# Tuning a minibinder against a DUF4440 protein

The target is a DUF4440 domain-containing protein from Sphingomonadales, possibly just one domain of it. The site combines one face of a helix with neighbouring strands and a short loop.

Target sequence: MDQFIARIETLEHQLMRAWMVRDRKAMRGLLSRDFIFHLAGGKGAILDRPSWLDAASGRFKLEAYRFGDVYARQLGRTAVFVAPIALEMKMGPLEWTGEFRLTDVWQKGRVRRSWNLVERVLARPESDEDMPAAIRDLQLWR

Starting minibinder, 63 residues: KKVEVEFLNDDPDVEVTITEEKGFFDIEFKFPDGDVEEWSVAKKKTGTIKDNINGYDFKIRFR

Backbone model:
């Protein structure tokens, strides 16, 4: 369990750092061929792998990031990673800074046995904290 | 000086380690309770990050 979490966290940092320095080849190596990026909230947005790689290696810039407390679980050859993340992102004149929630789905290959990111969902949390706080009080595993 | 950390609390008992990497800085915060948190920041970043972790208010300045 701890070795699995450490492995996924390493991959997550590798991908974020590859984005930060705009290393297209490193990002491509971590993304599955069918990778989808999803921006949740409002009308949302979806980017396929070529669109993400073009954007992330060019105009869609990551300036800074910090993960909060990590949740990760393995379901066979599938791994789910969830974390709050503080981000500073830019795209031309547009700037997007704040706290987000990241949900990533990784899949381990049957032949190569490497983990590749299949889906990334980036969401801005709701501004109303009363219900989320109440739900957190229901946790039994603290 | 490229990266500076300033705490706004009186007598902050927080260890800060700044490591320069290729293309980015790692800024590690070690808190008294054993928690470790890290900002990773592009080397080209300027301005300031304001943050609060474990009740400690701080600024990270980039120049």
């Amino acid at each position: 369990m701890d070795q699995f979490i450490a492995r996924i966290e390493t991959l997550e940092h590798q991908l974020m750092r590859a984005w930060m320095v705009r290393d297209r080849k490193a990002m491509r190596g971590l993304l599955s061929r069918d990778f989808i990026f999803h921006l949740a909230g409002g009308k949302g947005a979806i980017l396929d792998r070529p669109s993400w790689l073009d954007a992330a290696s060019g105009r869609f810039k990551l300036e800074a990031y910090r993960f909060g407390d990590v949740y990760a679980r393995q379901l066979g050859r599938t791994a789910v990673f969830v974390a709050p993340i503080a981000l500073e992102m830019k795209m031309g004149p547009l700037e997007w800074t704040g706290e987000f929630r990241l949900t990533d789905v990784w899949q381990k290959g049957r032949v190569r046995r490497s983990w590749n990111l299949v889906e990334r969902v980036l969401a801005r949390p709701e501004s109303d904290e009363d219900m989320p706080a109440a739900i957190r009080d229901l946790q039994l595993w603290r | 000086k490229k990266v500076e950390v300033e705490f706004l609390n009186d007598d902050p008992d927080v260890e800060v380690t700044i490591t320069e990497e290729k293309g980015f800085f790692d800024i590690e915060f070690k808190f008294p309770d054993g928690d470790v948190e890290e900002w990773s920041v592009a080397k080209k970043k300027t301005g300031t990050i304001k943050d609060n972790i474990n009740g400690y208010d701080f600024k990270i300045r980039f120049r």

No binding has been measured; all structures and outcomes here are computed predictions.

Initially, the binder's fourth strand runs alongside the target's Glu63 to Arg66, pairing backbone to backbone through binder Ser40 and Ala42. The third strand meets the target's helix at Arg17 and Met20, and the fifth reaches target Arg66. Each round tests a mutation on the template, meaning the best design so far.

## Round 1: position 51

With phenylalanine in place of Asp51, we'd expect weaker binding than the template's. On the binder's fifth strand, Asp51 forms a salt bridge with target Arg66, whereas phenylalanine finds no lasting contact. Binder Ser40 picks up packing against target Met20, and Glu37 is no longer near target Asp69, but apparently neither makes up for the lost charge pair.

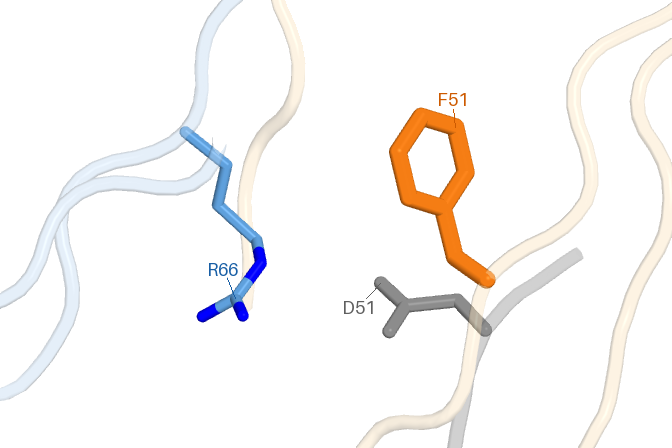
Phenylalanine (orange) in place of Asp51 (gray), with target Arg66 (blue). In every panel, a dashed line is a polar contact in that particular model; the discussion ignores those that don't recur across predictions.

## Round 2: position 51

Put glutamine in place of Asp51 and predicted affinity drops sharply. The model cannot place this variant reliably, so there are no new contacts to read. Glutamine is polar but neutral, and cannot reproduce the salt bridge to target Arg66.

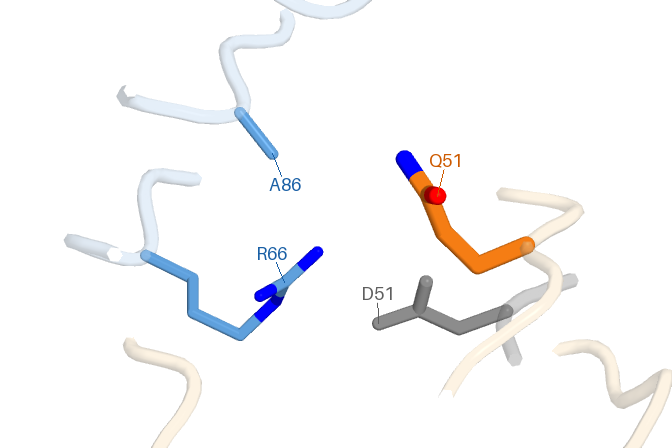
Glutamine in place of Asp51, with target Arg66 and Ala86.

## Round 3: position 37

Arginine in place of Glu37 is predicted to gain a great deal of affinity. This fourth-strand glutamate bridges to target Arg66 but sits near the negative Asp69. Arginine reverses that arrangement, bridging to Asp69 and packing against target Gly68.

It also puts a positive charge near Arg66, and binder Asp35 now lies near Asp69. Engaging the target's loop seems to outweigh both, perhaps because Arg66 still has Asp51 as a partner. This variant becomes the template.

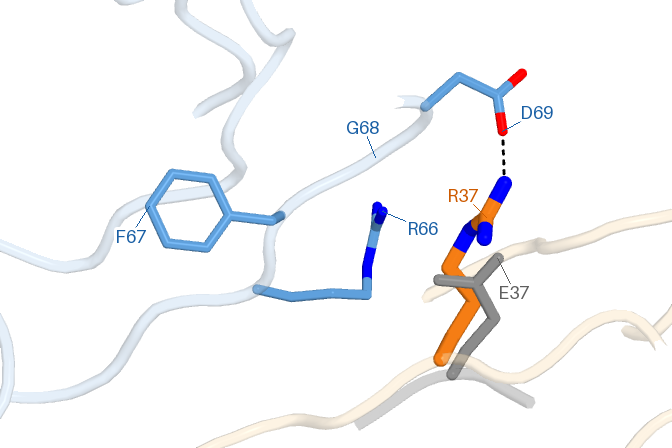
Arginine in place of Glu37, with target Arg66, Phe67, Gly68 and Asp69.

## Round 4: position 40

Between the template and a variant with threonine in place of Ser40, the better predicted binder is the variant. Both residues pack against target Tyr65 and hydrogen-bond to it through the backbone. Threonine also reaches target Met20, plausibly with its extra methyl group, and its branched shape generally suits strands. Thr40 is carried forward alongside Arg37.

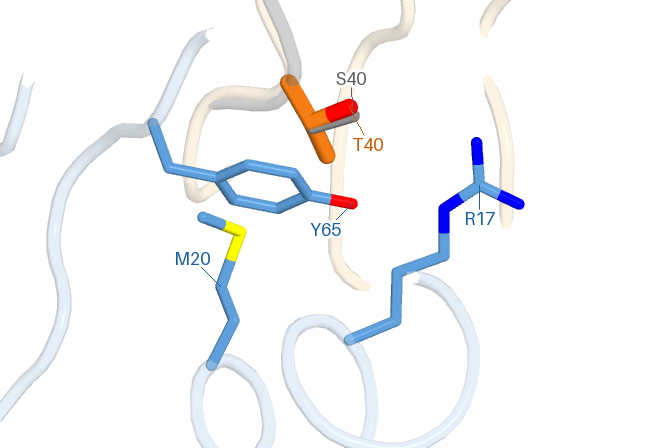
Threonine in place of Ser40, with target Arg17, Met20 and Tyr65.

## Round 5: position 51

As for histidine in place of Asp51, it binds far more loosely in the prediction, with no dependable docking. In the current template, Asp51 lies near the target's like-charged Glu99 while still bridging to Arg66. Histidine would remove that repulsion, but it gives up the evidently more valuable attraction too.

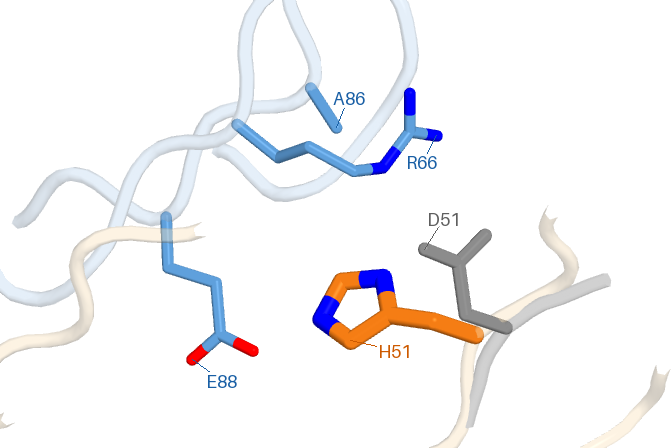
Histidine in place of Asp51, overlaid on the template's pose, with target Arg66, Ala86 and Glu88.

## Round 6: position 39

For aspartate in place of Trp39, we'd expect much weaker binding. This fourth-strand tryptophan lies across target Ala64, Tyr65, Arg66 and Ala86, and without it the modelled arrangement becomes uncertain. Small alanines and the hydrocarbon stem of an arginine make a good bed for a broad ring, which a short, charged side chain probably cannot cover.

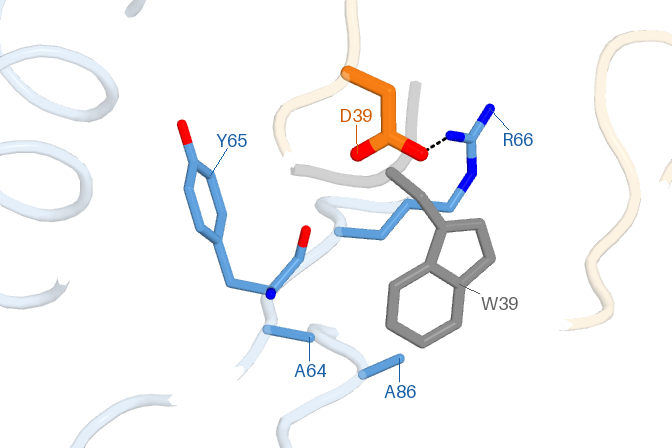
Aspartate in place of Trp39, with target Ala64, Tyr65, Arg66 and Ala86.

## Round 7: position 22

With arginine in place of Lys22, modelled affinity is essentially preserved. The binder's loop lysine only grazes target Val21, and arginine makes no persistent contact. A swap that keeps the charge at the fringe of the interface seems to matter little, and the template keeps Lys22.

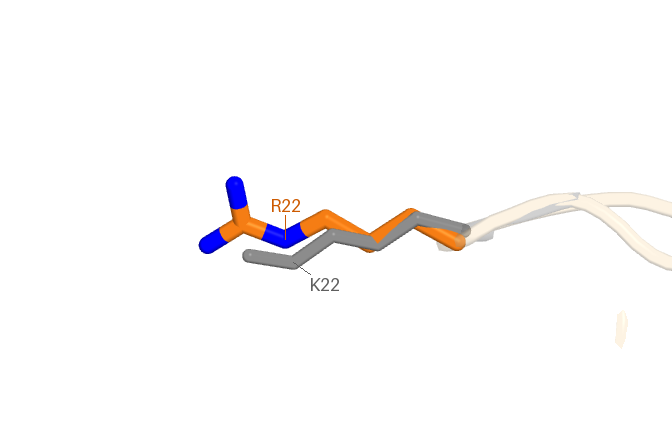
Arginine in place of Lys22, with no target residue near enough to draw.

## Round 8: position 49

Lysine in place of Ile49 is predicted to lose affinity. This fifth-strand isoleucine just brushes target Ala64 and Glu88, while lysine forms a salt bridge with Glu88, so the contacts alone don't explain the loss. Possibly isoleucine supports the binder's sheet better, or the bridge adds little because binder Lys45 already pairs with Glu88.

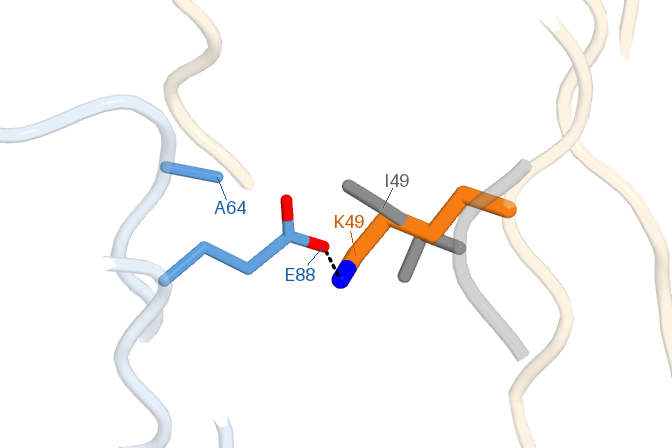
Lysine in place of Ile49, with target Ala64 and Glu88.

## Round 9: position 51

Of the template and a variant with asparagine in place of Asp51, the template is by far the better predicted binder. Asparagine has nearly the same shape and still hydrogen-bonds to target Arg66, but it cannot form a salt bridge. That makes it a telling comparison: the negative charge itself appears to matter.

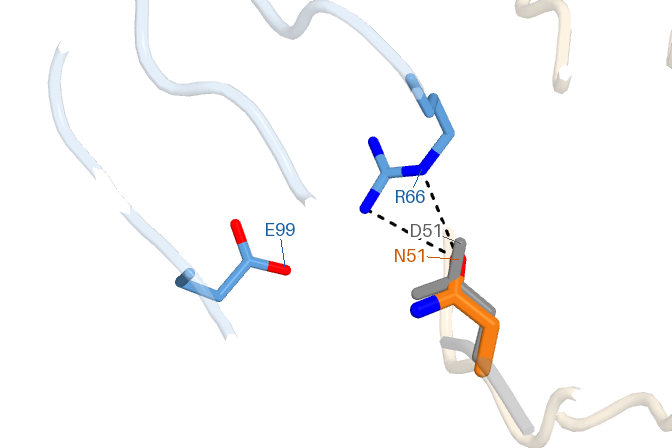
Asparagine in place of Asp51, with target Arg66 and Glu99.

## Round 10: position 41

Tyrosine in place of Val41 gives far looser computed binding. The valine rests against target Ala64, within the paired stretch of the binder's fourth strand, and the variant has no trustworthy bound structure. A likely reading is that the large ring crowds a spot where the backbones must stay close.

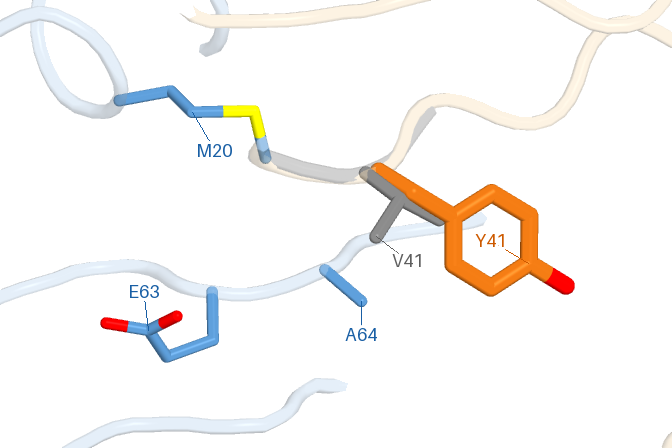
Tyrosine in place of Val41, with target Met20, Glu63 and Ala64.

## Round 11: position 53

Given glutamate in place of Ile53, we'd expect binding to be much weaker. On the fifth strand, isoleucine packs against target Arg66. Glutamate loses that contact and ends up near the target's negative Glu99, with no bridge to the arginine. Binder Arg37 also loses its packing on target Gly68, although Lys45 gains some on target Glu63. Lost nonpolar contact and charge repulsion probably both contribute.

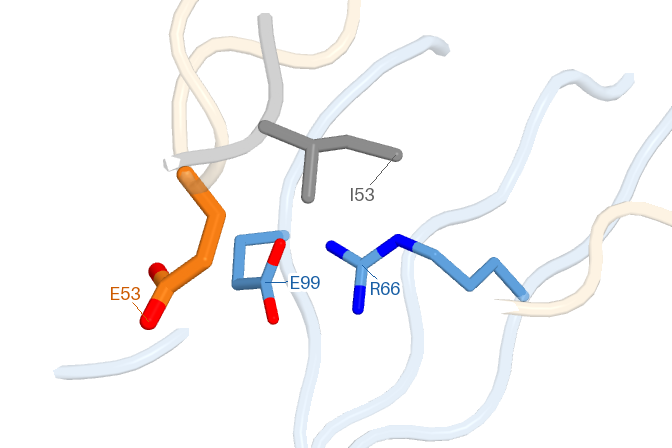
Glutamate in place of Ile53, with the template overlaid on the new pose, and target Arg66 and Glu99.

## Round 12: position 51

Where methionine goes in place of Asp51, predicted affinity falls steeply, and the binder's placement becomes doubtful. Methionine could in principle lie along the stem of target Arg66, but it has no charge to offer the tip.

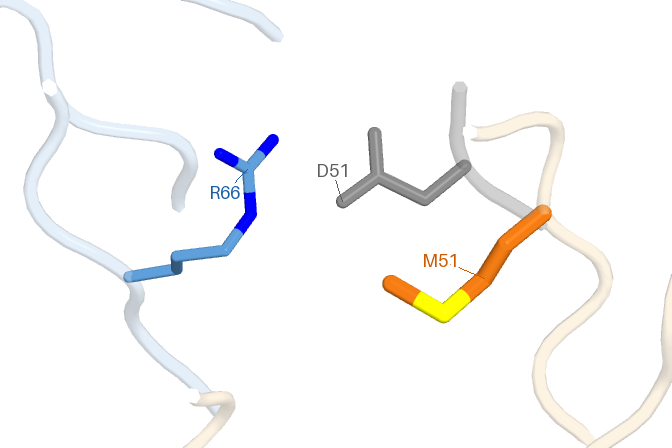
Methionine in place of Asp51, with target Arg66.

## Round 13: position 24

The variant with tyrosine in place of Phe24 is expected to keep about the template's affinity. From the third strand, either ring packs against Arg17 and Met20 on the target's helix. The added hydroxyl finds no new partner, and Phe24 stays.

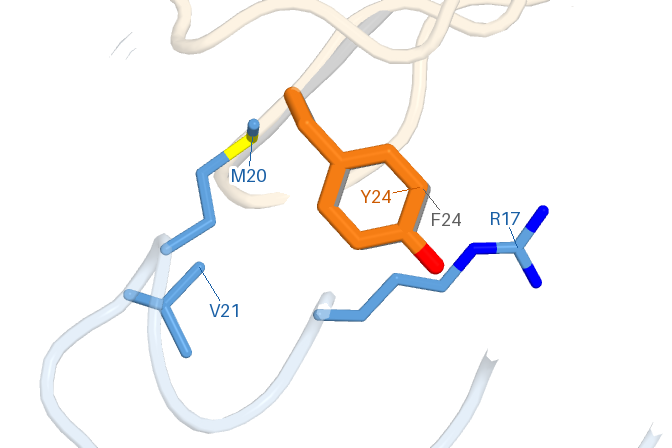
Tyrosine in place of Phe24, with target Arg17, Met20 and Val21.

## Round 14: position 24

Set the template against glutamate in place of Phe24, and the template is predicted to bind far better. The variant yields no convincing complex. Target Arg17 might look inviting to an acid, but it already pairs with binder Asp26 and Glu38. Since tyrosine is tolerated, the likely need here is a ring covering Met20 and the arginine's stem.

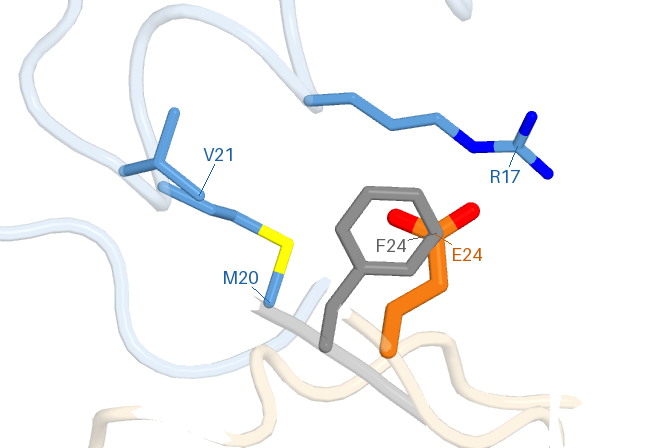
Glutamate in place of Phe24, with target Arg17, Met20 and Val21.

## Round 15: position 45

As for serine in place of Lys45, the model has it binding more loosely. This loop lysine forms a salt bridge with target Glu88. Serine instead touches and hydrogen-bonds to target Glu63, while binder Ile49 gains packing against Glu88. These neutral contacts seem a poor trade for the charge pair.

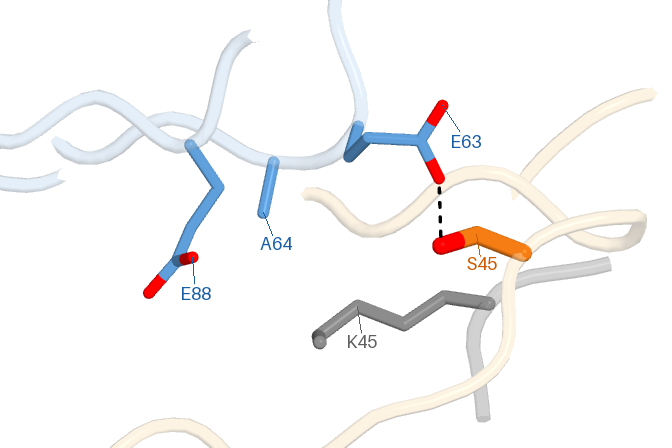
Serine in place of Lys45, with target Glu63, Ala64 and Glu88.

## Round 16: position 44

With arginine in place of Lys44, we'd expect stronger binding than the template's. The loop lysine has no consistent partner. Arginine packs against target Glu63, forms a salt bridge with it, and hydrogen-bonds to the backbone of target Met20 and Leu62. Binder Lys45 also gains packing on target Glu88.

The charge is unchanged, so the gain probably comes from arginine's reach and its flat guanidinium group, which can donate hydrogen bonds in several directions. Arg44 joins the template.

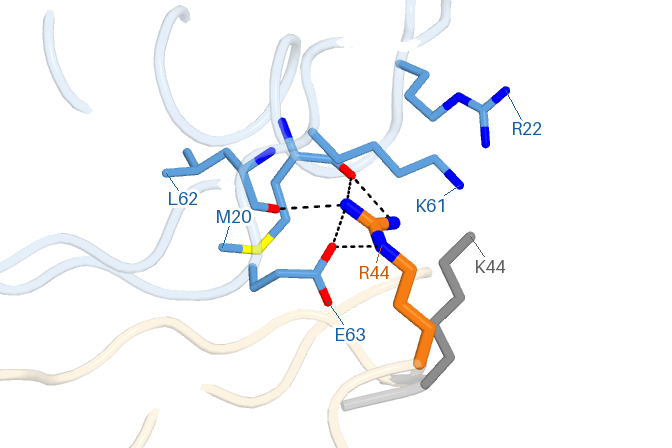
Arginine in place of Lys44, with target Met20, Arg22, Lys61, Leu62 and Glu63.

## Round 17: position 51

Put serine in place of Asp51 and computed affinity plunges, with no well-defined binding mode. Short and neutral, serine cannot supply the bridge to target Arg66. Every replacement tried here removes the negative charge and fares worse, though the contacts don't reveal why phenylalanine costs less than the others.

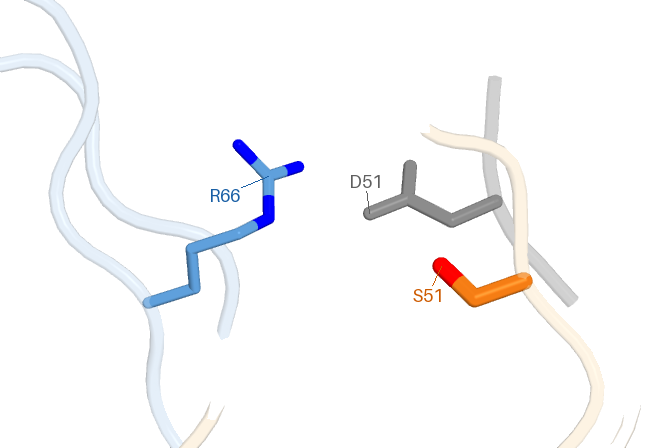
Serine in place of Asp51, with target Arg66.

## The resulting design

The best design carries Arg37, Thr40 and Arg44. It is predicted to bind far better than the starting minibinder, with a confidently modelled interface.

Final sequence: KKVEVEFLNDDPDVEVTITEEKGFFDIEFKFPDGDVREWTVAKRKTGTIKDNINGYDFKIRFR

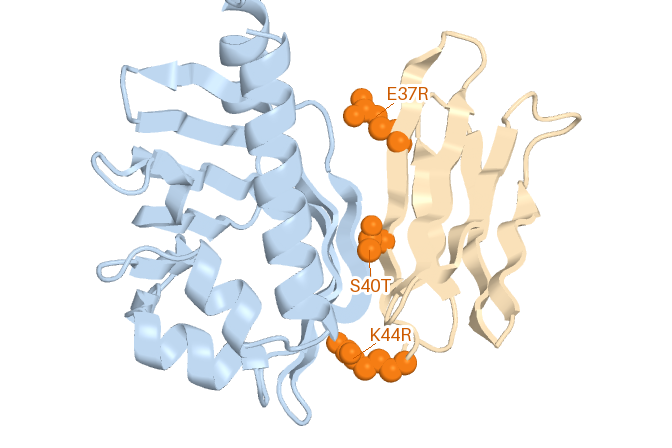
The final complex, with the target pale blue, the binder pale orange and the mutated side chains as orange spheres.

## What this target wants

The predictions favor a binder strand paired with the target's backbone at Glu63 and Tyr65, with close packing around it. On the binder, that means a broad tryptophan at 39, threonine at 40 reaching target Met20, and a compact valine at 41. Position 24 suits an aromatic ring against the helix, and 53 suits a nonpolar side chain against target Arg66.

Around that core, they favor well-placed charges: binder Asp51 for target Arg66, Arg37 for Asp69, Arg44 for Glu63 and nearby backbone, and Lys45 for Glu88. Binder Asp26 and Glu38 pair with target Arg17, though neither is varied here.

They argue against neutral residues at 51, serine at 45, a bulky ring at 41, and acids at 24, 39 or 53. Lysine at 49 is also disfavored despite its new salt bridge, so an added charge pair needs weighing against whatever it replaces.